Student: An arginine sits in the middle of this site on an aminopeptidase from Gammaproteobacteria. How does the minibinder meet it?

The target sequence is MEEKKTGKERTQPATRNENWSDERIQGFLALEPPEGVPADYHILTKAYRGMLPEHFSRFVPFFVAAGHDINVTLADGSTFLDHVARHRAAAPYADVLKAAGARGGKTA

The starting binder is QSLINMTEEEVYKLIEKLPSLRQKVMAEDLFYTIEDLIKSLKKRSIKQIESLIKDIEEDLKFFDAKPEIVEILKSRLEQLKKLLEERKKQQ

The predicted pose of the binder on its target:
């Protein structure tokens, strides 16, 4: 069999708008975090960096259905929605997260 | 360097000119991730910082954007690496 770059290629950032298979989208769920980052936070980060909003809208249900925590916090209590909310370009992604139950870390 | 001295707003204005949402999101996320690491350098272990640098480098390999933005991100990452090496010499 041929060179096996496909695993990393399946989680690489999108270079243009294109249809992605469910397998490619779900491949992000297996990503390993860097030192000191919760796994679920890292998976969300890589999906956010690597997906268009239409891919992300399909990804987030898979993430939740697999039992991952959309409200995972960093040591400072912040969530991934808090991170995305700082970004000017990220409104469509924040909308997807909120629809799936994402919250800010210090909601009353 | 002039790239190191750019303000967040100056960098954002360049990001806004990128042709796609994917490029804007990627550039903005990487920029703030690197900036946050620089600001938190002393609060994290060397192992954590090296691991996060590797993650950022992997994403930069595949970031197809205007050279100006890529150079800004690479310049900030090099600044982080320099500060990390200086920290290692103080131990």
């Amino acid at each position: 069999m041929e060179e096996k770059k496909t695993g990393k290629e399946r989680t690489q950032p999108a270079t243009r708008n294109e249809n992605w298979s469910d397998e490619r989208i779900q491949g992000f769920l297996a990503l390993e975090p860097p030192e000191g980052v919760p796994a679920d936070y890292h998976i969300l980060t890589k999906a956010y960096r690597g997906m268009l909003p239409e891919h992300f809208s399909r990804f987030v249900p898979f993430f939740v259905a697999a039992g991952h925590d959309i409200n995972v916090t960093l040591a400072d209590g912040s969530t991934f929605l808090d991170h995305v909310a700082r970004h000017r370009a990220a409104a469509p992604y924040a909308d997807v997260l909120k629809a799936a139950g994402a919250r800010g870390g210090k909601t009353a | 360097q002039s790239l190191i001295n750019m303000t967040e707003e100056e960098v954002y204005k360049l990001i806004e000119k990128l042709p796609s949402l994917r490029q804007k999101v990627m550039a903005e996320d990487l920029f703030y991730t690197i900036e946050d690491l620089i600001k938190s350098l002393k609060k994290r272990s060397i192992k954590q910082i090296e691991s996060l640098i590797k993650d950022i480098e992997e994403d930069l390999k595949f970031f197809d954007a205007k050279p100006e933005i890529v150079e800004i991100l690479k310049s900030r990452l090099e600044q982080l690496k320099k500060l990390l090496e200086e920290r290692k010499k103080q131990q």

Tutor: That is target R49. Binder D29 on helix 2 forms a salt bridge with it, as do D55 and D59 on helix 3. Helix 2 also lies against target Y48, H87, A89 and Y93, while helix 1 reaches target R88. All structures and outcomes here are computed predictions, not measurements.

Student: With the starting design as the incumbent, what does D29E/L30K do?

Tutor: It is predicted to be severely damaging. Binder D29 pairs with target R49 and hydrogen-bonds to H83, and binder L30 rests against R49. The variant cannot be placed reliably, so its contacts are unknown. A lysine beside the arginine may be repelled, though the longer acid could share the blame.

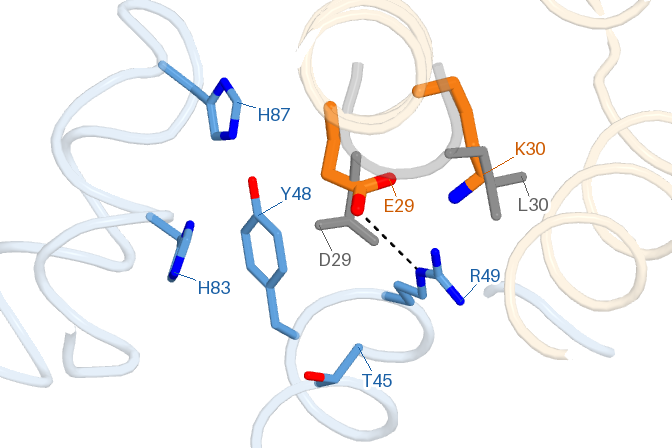
D29E/L30K near target Y48, R49 and H83, with old side chains gray, new ones orange and target residues blue. Throughout, dashed lines are the polar contacts of just the one model drawn; a bond that most other predictions lack is treated as absent in the text.

Student: What about E28A/D29H?

Tutor: The calculation disfavors it. Binder E28, on helix 2, hydrogen-bonds to the backbone of target R88 and A89, whereas alanine only touches H87. Histidine at 29 hydrogen-bonds to R49 but gives up the salt bridge and the bond to H83. New packing by binder Y12 and Y32 apparently fails to compensate.

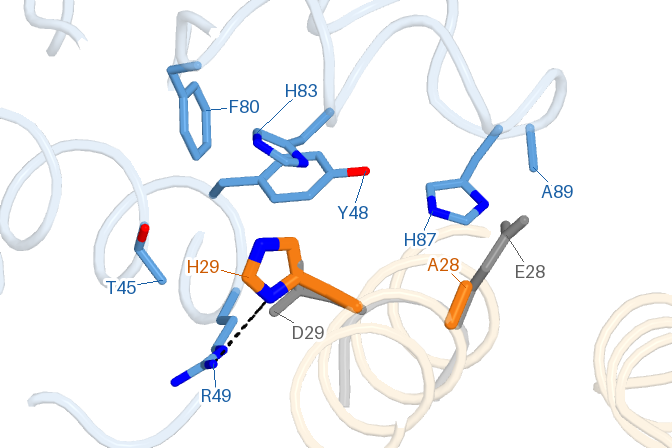
E28A/D29H beside target R49, H83, H87 and A89.

Student: And Y12F/E28Q?

Tutor: This variant is predicted to be tolerated, with no real change, so the incumbent stays. Phenylalanine on helix 1 lies against target R88 as tyrosine does. Glutamine keeps the backbone hydrogen bond to R88, though not to A89, suggesting that hydrogen bonding matters more than charge at binder position 28.

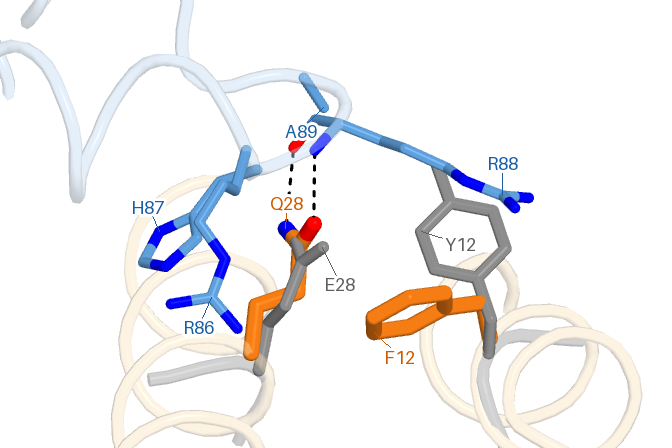
Y12F/E28Q with target R86, H87, R88 and A89.

Student: How does Y12E/D55N fare?

Tutor: It is predicted to diminish binding. Glutamate at 12 still contacts target R88, without forming a salt bridge. Binder D55 pairs with target K46 and R49, but neutral asparagine offers just a hydrogen bond to R49. Losing charge beside these basic residues is a plausible cost, as is losing the ring at 12.

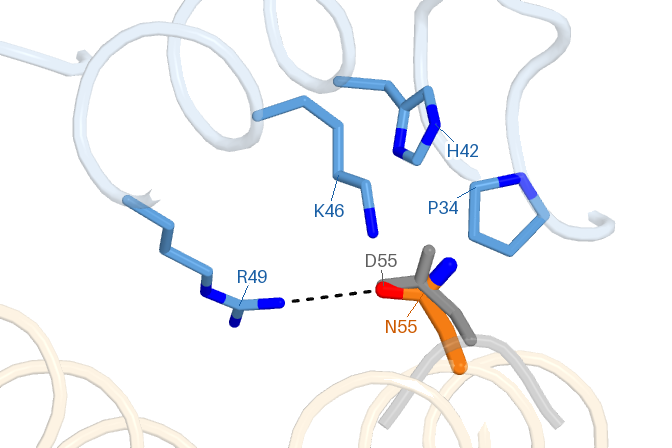
D55N among target P34, H42, K46 and R49.

Student: What happens with D29E/D55S?

Tutor: The pair is disfavored. Glutamate reproduces the contacts of binder D29, while serine at 55 loses the salt bridges and only grazes target R49. Binder L21 also leaves target Y93, and binder L30 leaves R49. The missing acid looks the likelier cause, although the longer glutamate might nudge helix 2.

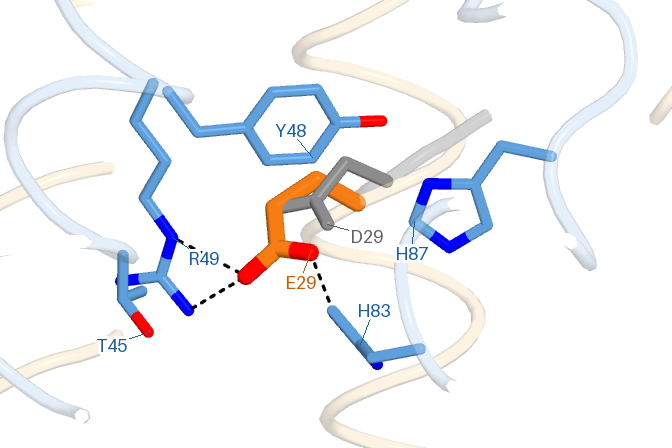
D29E alongside target Y48, R49, H83 and H87.

Student: And F63E/K66S?

Tutor: It is predicted to be advantageous and becomes the incumbent, so both mutations carry forward. They lie in a binder loop with no consistent target contact before or after. An effect on the binder's own shape or charge is possible, but the contacts don't explain the gain.

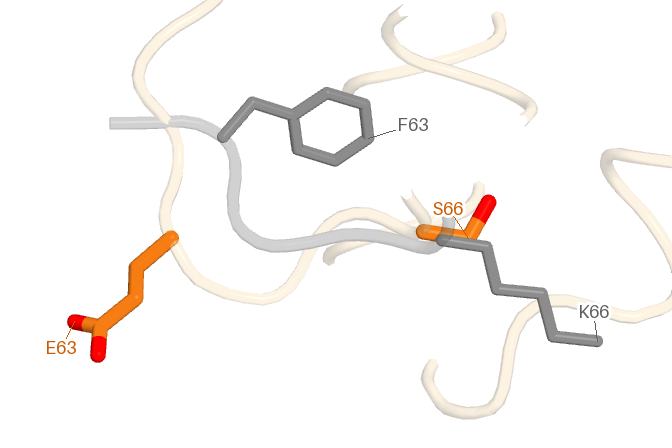
F63E/K66S, with the old binder overlaid on the new pose and no target residue near enough to draw.

Student: What does L21M/E28Y do on that background?

Tutor: Predicted binding falls sharply. Binder L21, on helix 2, nestles against target P53, A89 and Y93; methionine touches P92 and Y93. Tyrosine at 28 keeps contact with target H87 but loses the backbone hydrogen bonds. Its ring probably cannot put an acceptor where glutamate does.

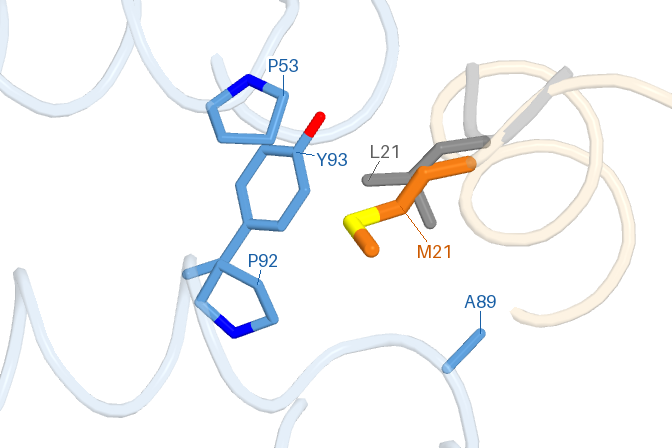
L21M against target P53, A89, P92 and Y93.

Student: How about E28M/Q48R?

Tutor: The calculation strongly disfavors it. Methionine rests on target H87 and A89, but without side-chain oxygens it doesn't replace the hydrogen bonds of binder E28. Arginine at 48, on helix 3, touches target E35 and G36 just as glutamine does, gaining no salt bridge. That points tentatively to position 28.

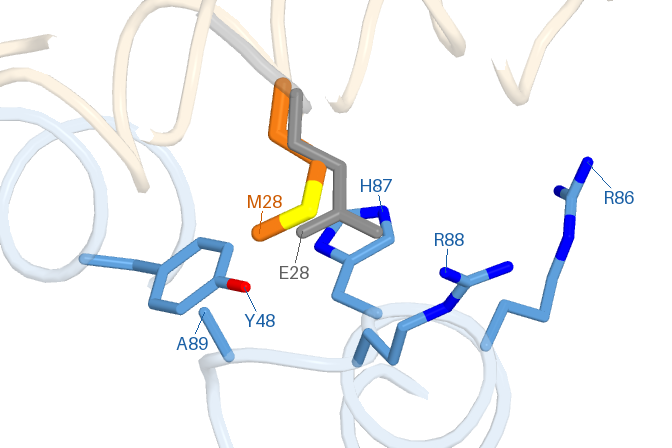
E28M near target Y48, H87, R88 and A89.

Student: And E9Y/D59Y?

Tutor: This is predicted to be highly damaging. Binder E9, on helix 1, pairs with target R88, and binder D59 with target K46 and R49. With tyrosines there, no dependable binding arrangement emerges. Bulky neutral rings presumably suit these positive partners poorly, but the two effects can't be separated.

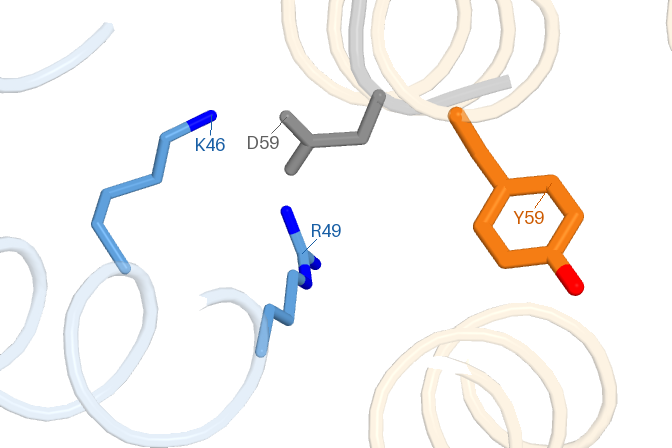
D59Y by target K46 and R49, with the variant overlaid on the earlier design's pose.

Student: What comes of S51R/D55S?

Tutor: It is predicted to diminish binding greatly. Binder S51, on helix 3, fits against target P34 and E35 and hydrogen-bonds to the E35 backbone. Arginine trades that for a salt bridge with E35, while serine at 55 merely brushes target K46. The new charge pair seems a poor exchange for the close fit and the acid.

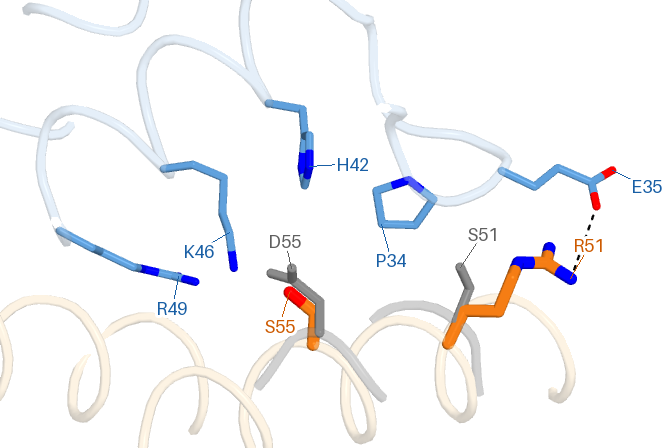
S51R/D55S with target P34, E35, K46 and R49.

Student: What about M26G/E28D?

Tutor: It is heavily disfavored. In the incumbent, binder M26 leans on target R49 and binder E28 holds the backbone of target R88 and A89; the variant's placement is too uncertain to read. Glycine removes packing and may loosen helix 2, while aspartate may be too short to reach that backbone.

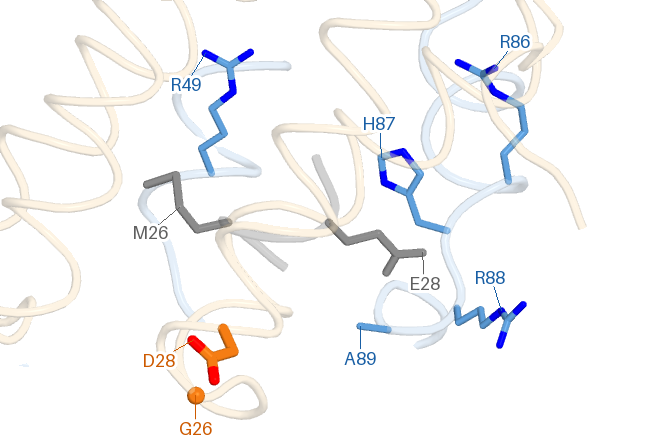
M26G/E28D near target R49, H87, R88 and A89, with the variant superimposed on the earlier design's pose.

Student: And Y12S/L21Y?

Tutor: The variant is predicted to be damaging. Serine at 12 hardly reaches target R88, where the ring provides a broad surface. Tyrosine at 21 keeps leucine's partners and adds target P92, so touching more residues doesn't guarantee a gain. Either lost packing at 12 or extra bulk at 21 could be responsible.

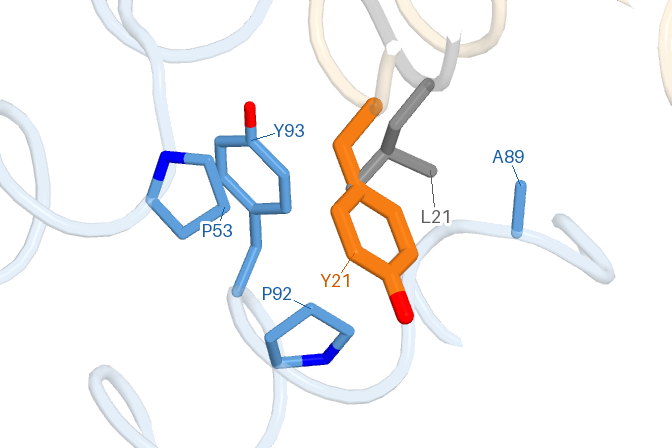
L21Y beside target P53, A89, P92 and Y93.

Student: How does E16Y/D55N come out?

Tutor: It is strongly disfavored by the calculation. Binder E16, on helix 1, only skims target R88, and tyrosine finds no lasting partner. Asparagine at 55 touches target P34 and makes no salt bridge. This again suggests that 55 needs its charge, though the mutation at 16 removes an acid too.

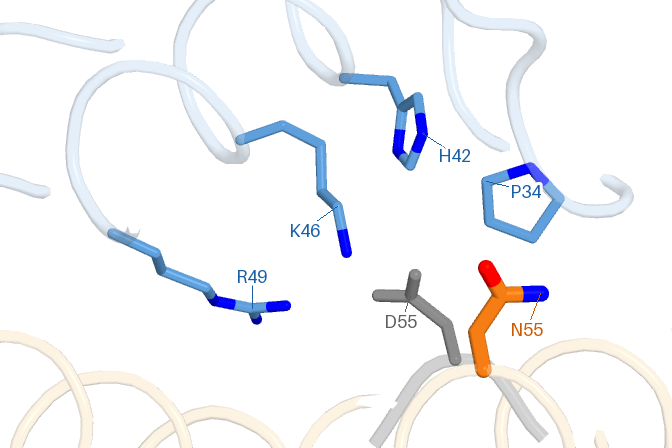
D55N with target P34, H42, K46 and R49.

Student: What does E9K/V25Y do?

Tutor: A large loss of binding is predicted. Lysine at 9 reverses the charge and loses the salt bridge to target R88. Binder V25, on helix 2, sits against target Y48, A89 and Y93; tyrosine leaves Y48, reaches A90 and hydrogen-bonds to the A89 backbone. Meanwhile binder E28 loses its backbone bonds, perhaps crowded out by the ring.

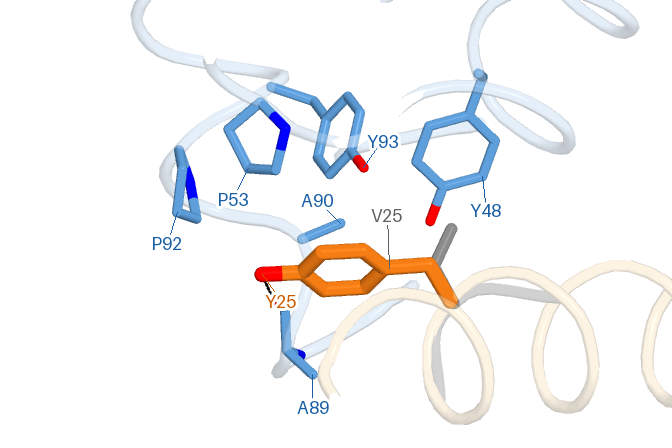
V25Y among target Y48, A89, A90 and Y93.

Student: And K24M/E28Y?

Tutor: That pair is predicted to be very damaging. Binder K24, on helix 2, has only a marginal contact with target A89, whereas binder E28 bonds to that loop's backbone. The variant yields no trustworthy complex, so blaming the tyrosine is an inference, consistent with its earlier appearance.

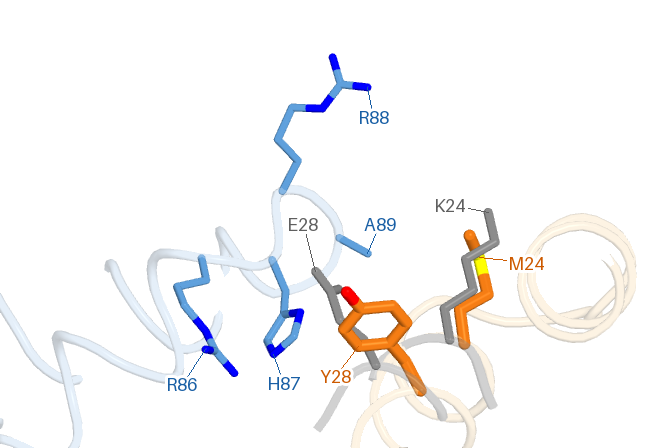
K24M/E28Y next to target R86, H87, R88 and A89.

Student: What about D29S/Y32F?

Tutor: It is predicted to boost binding, and both helix 2 mutations join the incumbent. Serine still lies against target Y48 and R49, with a hydrogen bond replacing the R49 salt bridge, and it lets go of H83 and H87. Phenylalanine keeps tyrosine's contact with H87, while binder V25 loses target A89. A small polar residue may fit more easily at 29, or shedding the hydroxyl at 32 may help; neither mutation is tested alone.

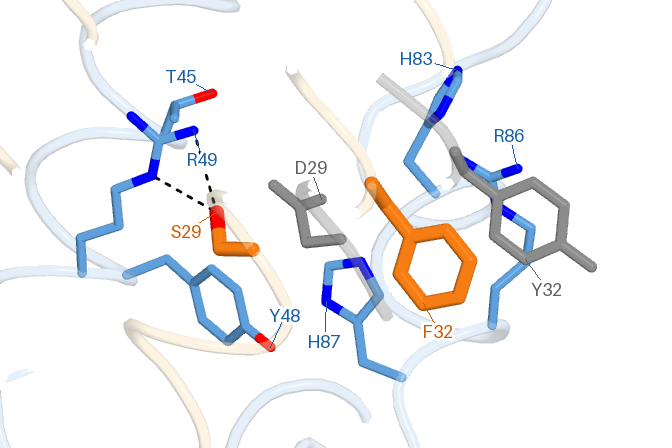
D29S/Y32F with target Y48, R49, H83 and H87.

Student: From there, how does F62M/A65G fare?

Tutor: The calculation disfavors it by a wide margin. Binder position 62 on helix 3 and loop position 65 have no stable target contact in either design. Yet binder E9 loses target R88 and binder K47 loses target E35, although binder V25 regains A89. The effect looks indirect, perhaps through internal packing or loop flexibility.

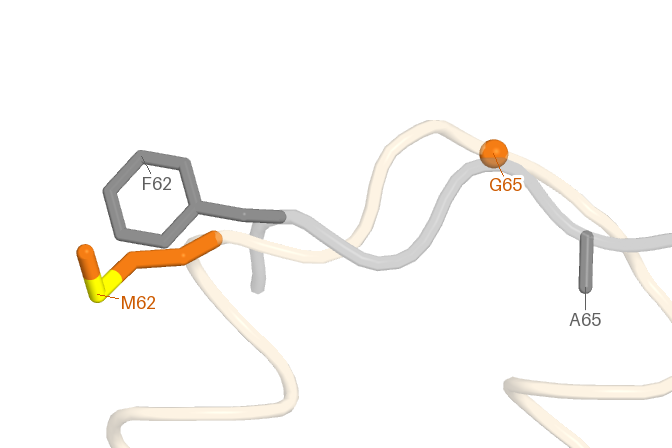
F62M/A65G, with the old binder overlaid on the new pose and no target residue within drawing range.

Student: And R44L/F62M?

Tutor: It is predicted to diminish binding severely. Neither binder loop position 44 nor position 62 holds the target before or after, but the binder shifts. Its L21 leaves target Y93, its M26 leaves R49, and its S29 loses the R49 hydrogen bond. New contacts, including binder D36 with target H83, appear not to compensate. The replaced residues may help set the binder's shape.

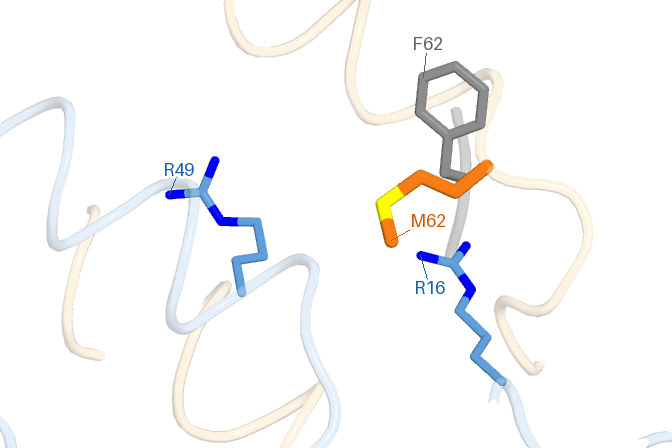
F62M with target R16 and R49.

Student: What happens with L18D/A65G?

Tutor: It is predicted to be deeply damaging. Both positions are in binder loops without persistent target contacts, and the variant has no reliable placement, so contacts offer no explanation. Replacing leucine with a charge or adding a flexible glycine could unsettle the fold.

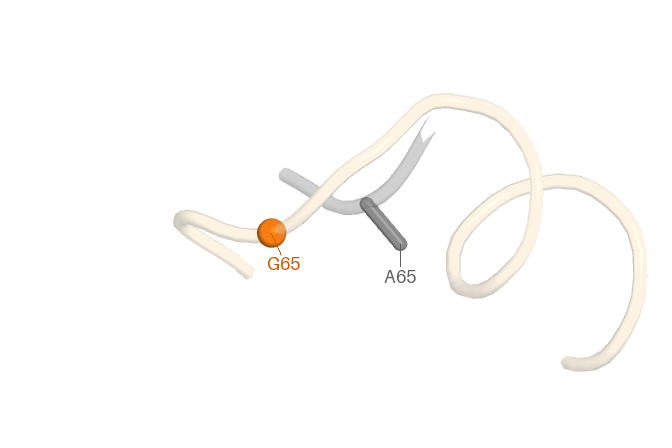
A65G, with no target residue close enough to show.

Student: Which design is best overall?

Tutor: The one carrying D29S/Y32F/F63E/K66S. The calculation favors it greatly over the start, and its interface is predicted with confidence.

Its sequence is QSLINMTEEEVYKLIEKLPSLRQKVMAESLFFTIEDLIKSLKKRSIKQIESLIKDIEEDLKFEDASPEIVEILKSRLEQLKKLLEERKKQQ

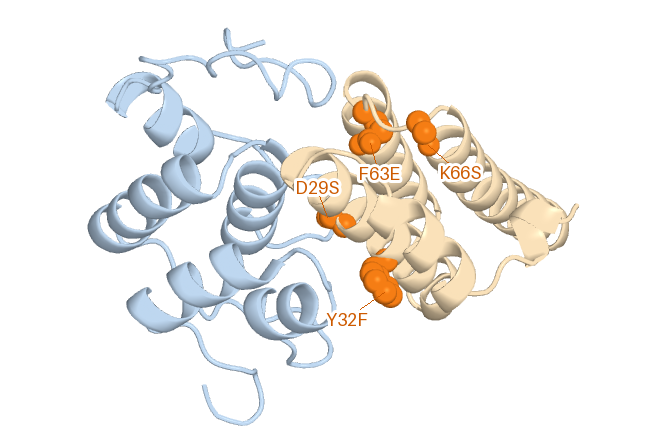
The whole final complex, with the target pale blue, the binder pale orange and side chains that differ from the start as orange spheres.

Student: So what does this target want from a binder?

Tutor: The mutations all come in pairs, so lessons about single positions are inferences. The predictions favor acids facing the target's basic residues: binder D55 at K46, D59 at K46 and R49, and E9 and E16 at R88. Binder D36 also pairs with target R86, though it is never varied. Binder position 28 needs a hydrogen-bond acceptor long enough to reach the backbone around target R88, with glutamate retained and glutamine tolerated.

For packing, they favor modest hydrophobic side chains at binder 21 and 25 against target Y93, an aromatic ring at 12 against target R88, and a small residue at 51 beside target P34 and E35. Binder M26, L30 and T33 surround target R49, where serine at 29 is favored together with phenylalanine at 32 on target H87.

They disfavor variants that neutralize binder 55 or 59, remove hydrogen bonding at 28, put bulky residues at 21, 25 or 51, or set lysine opposite the target's arginines. Away from the interface, they favor E63 with S66, and leaving binder L18, R44, F62 and A65 as they are.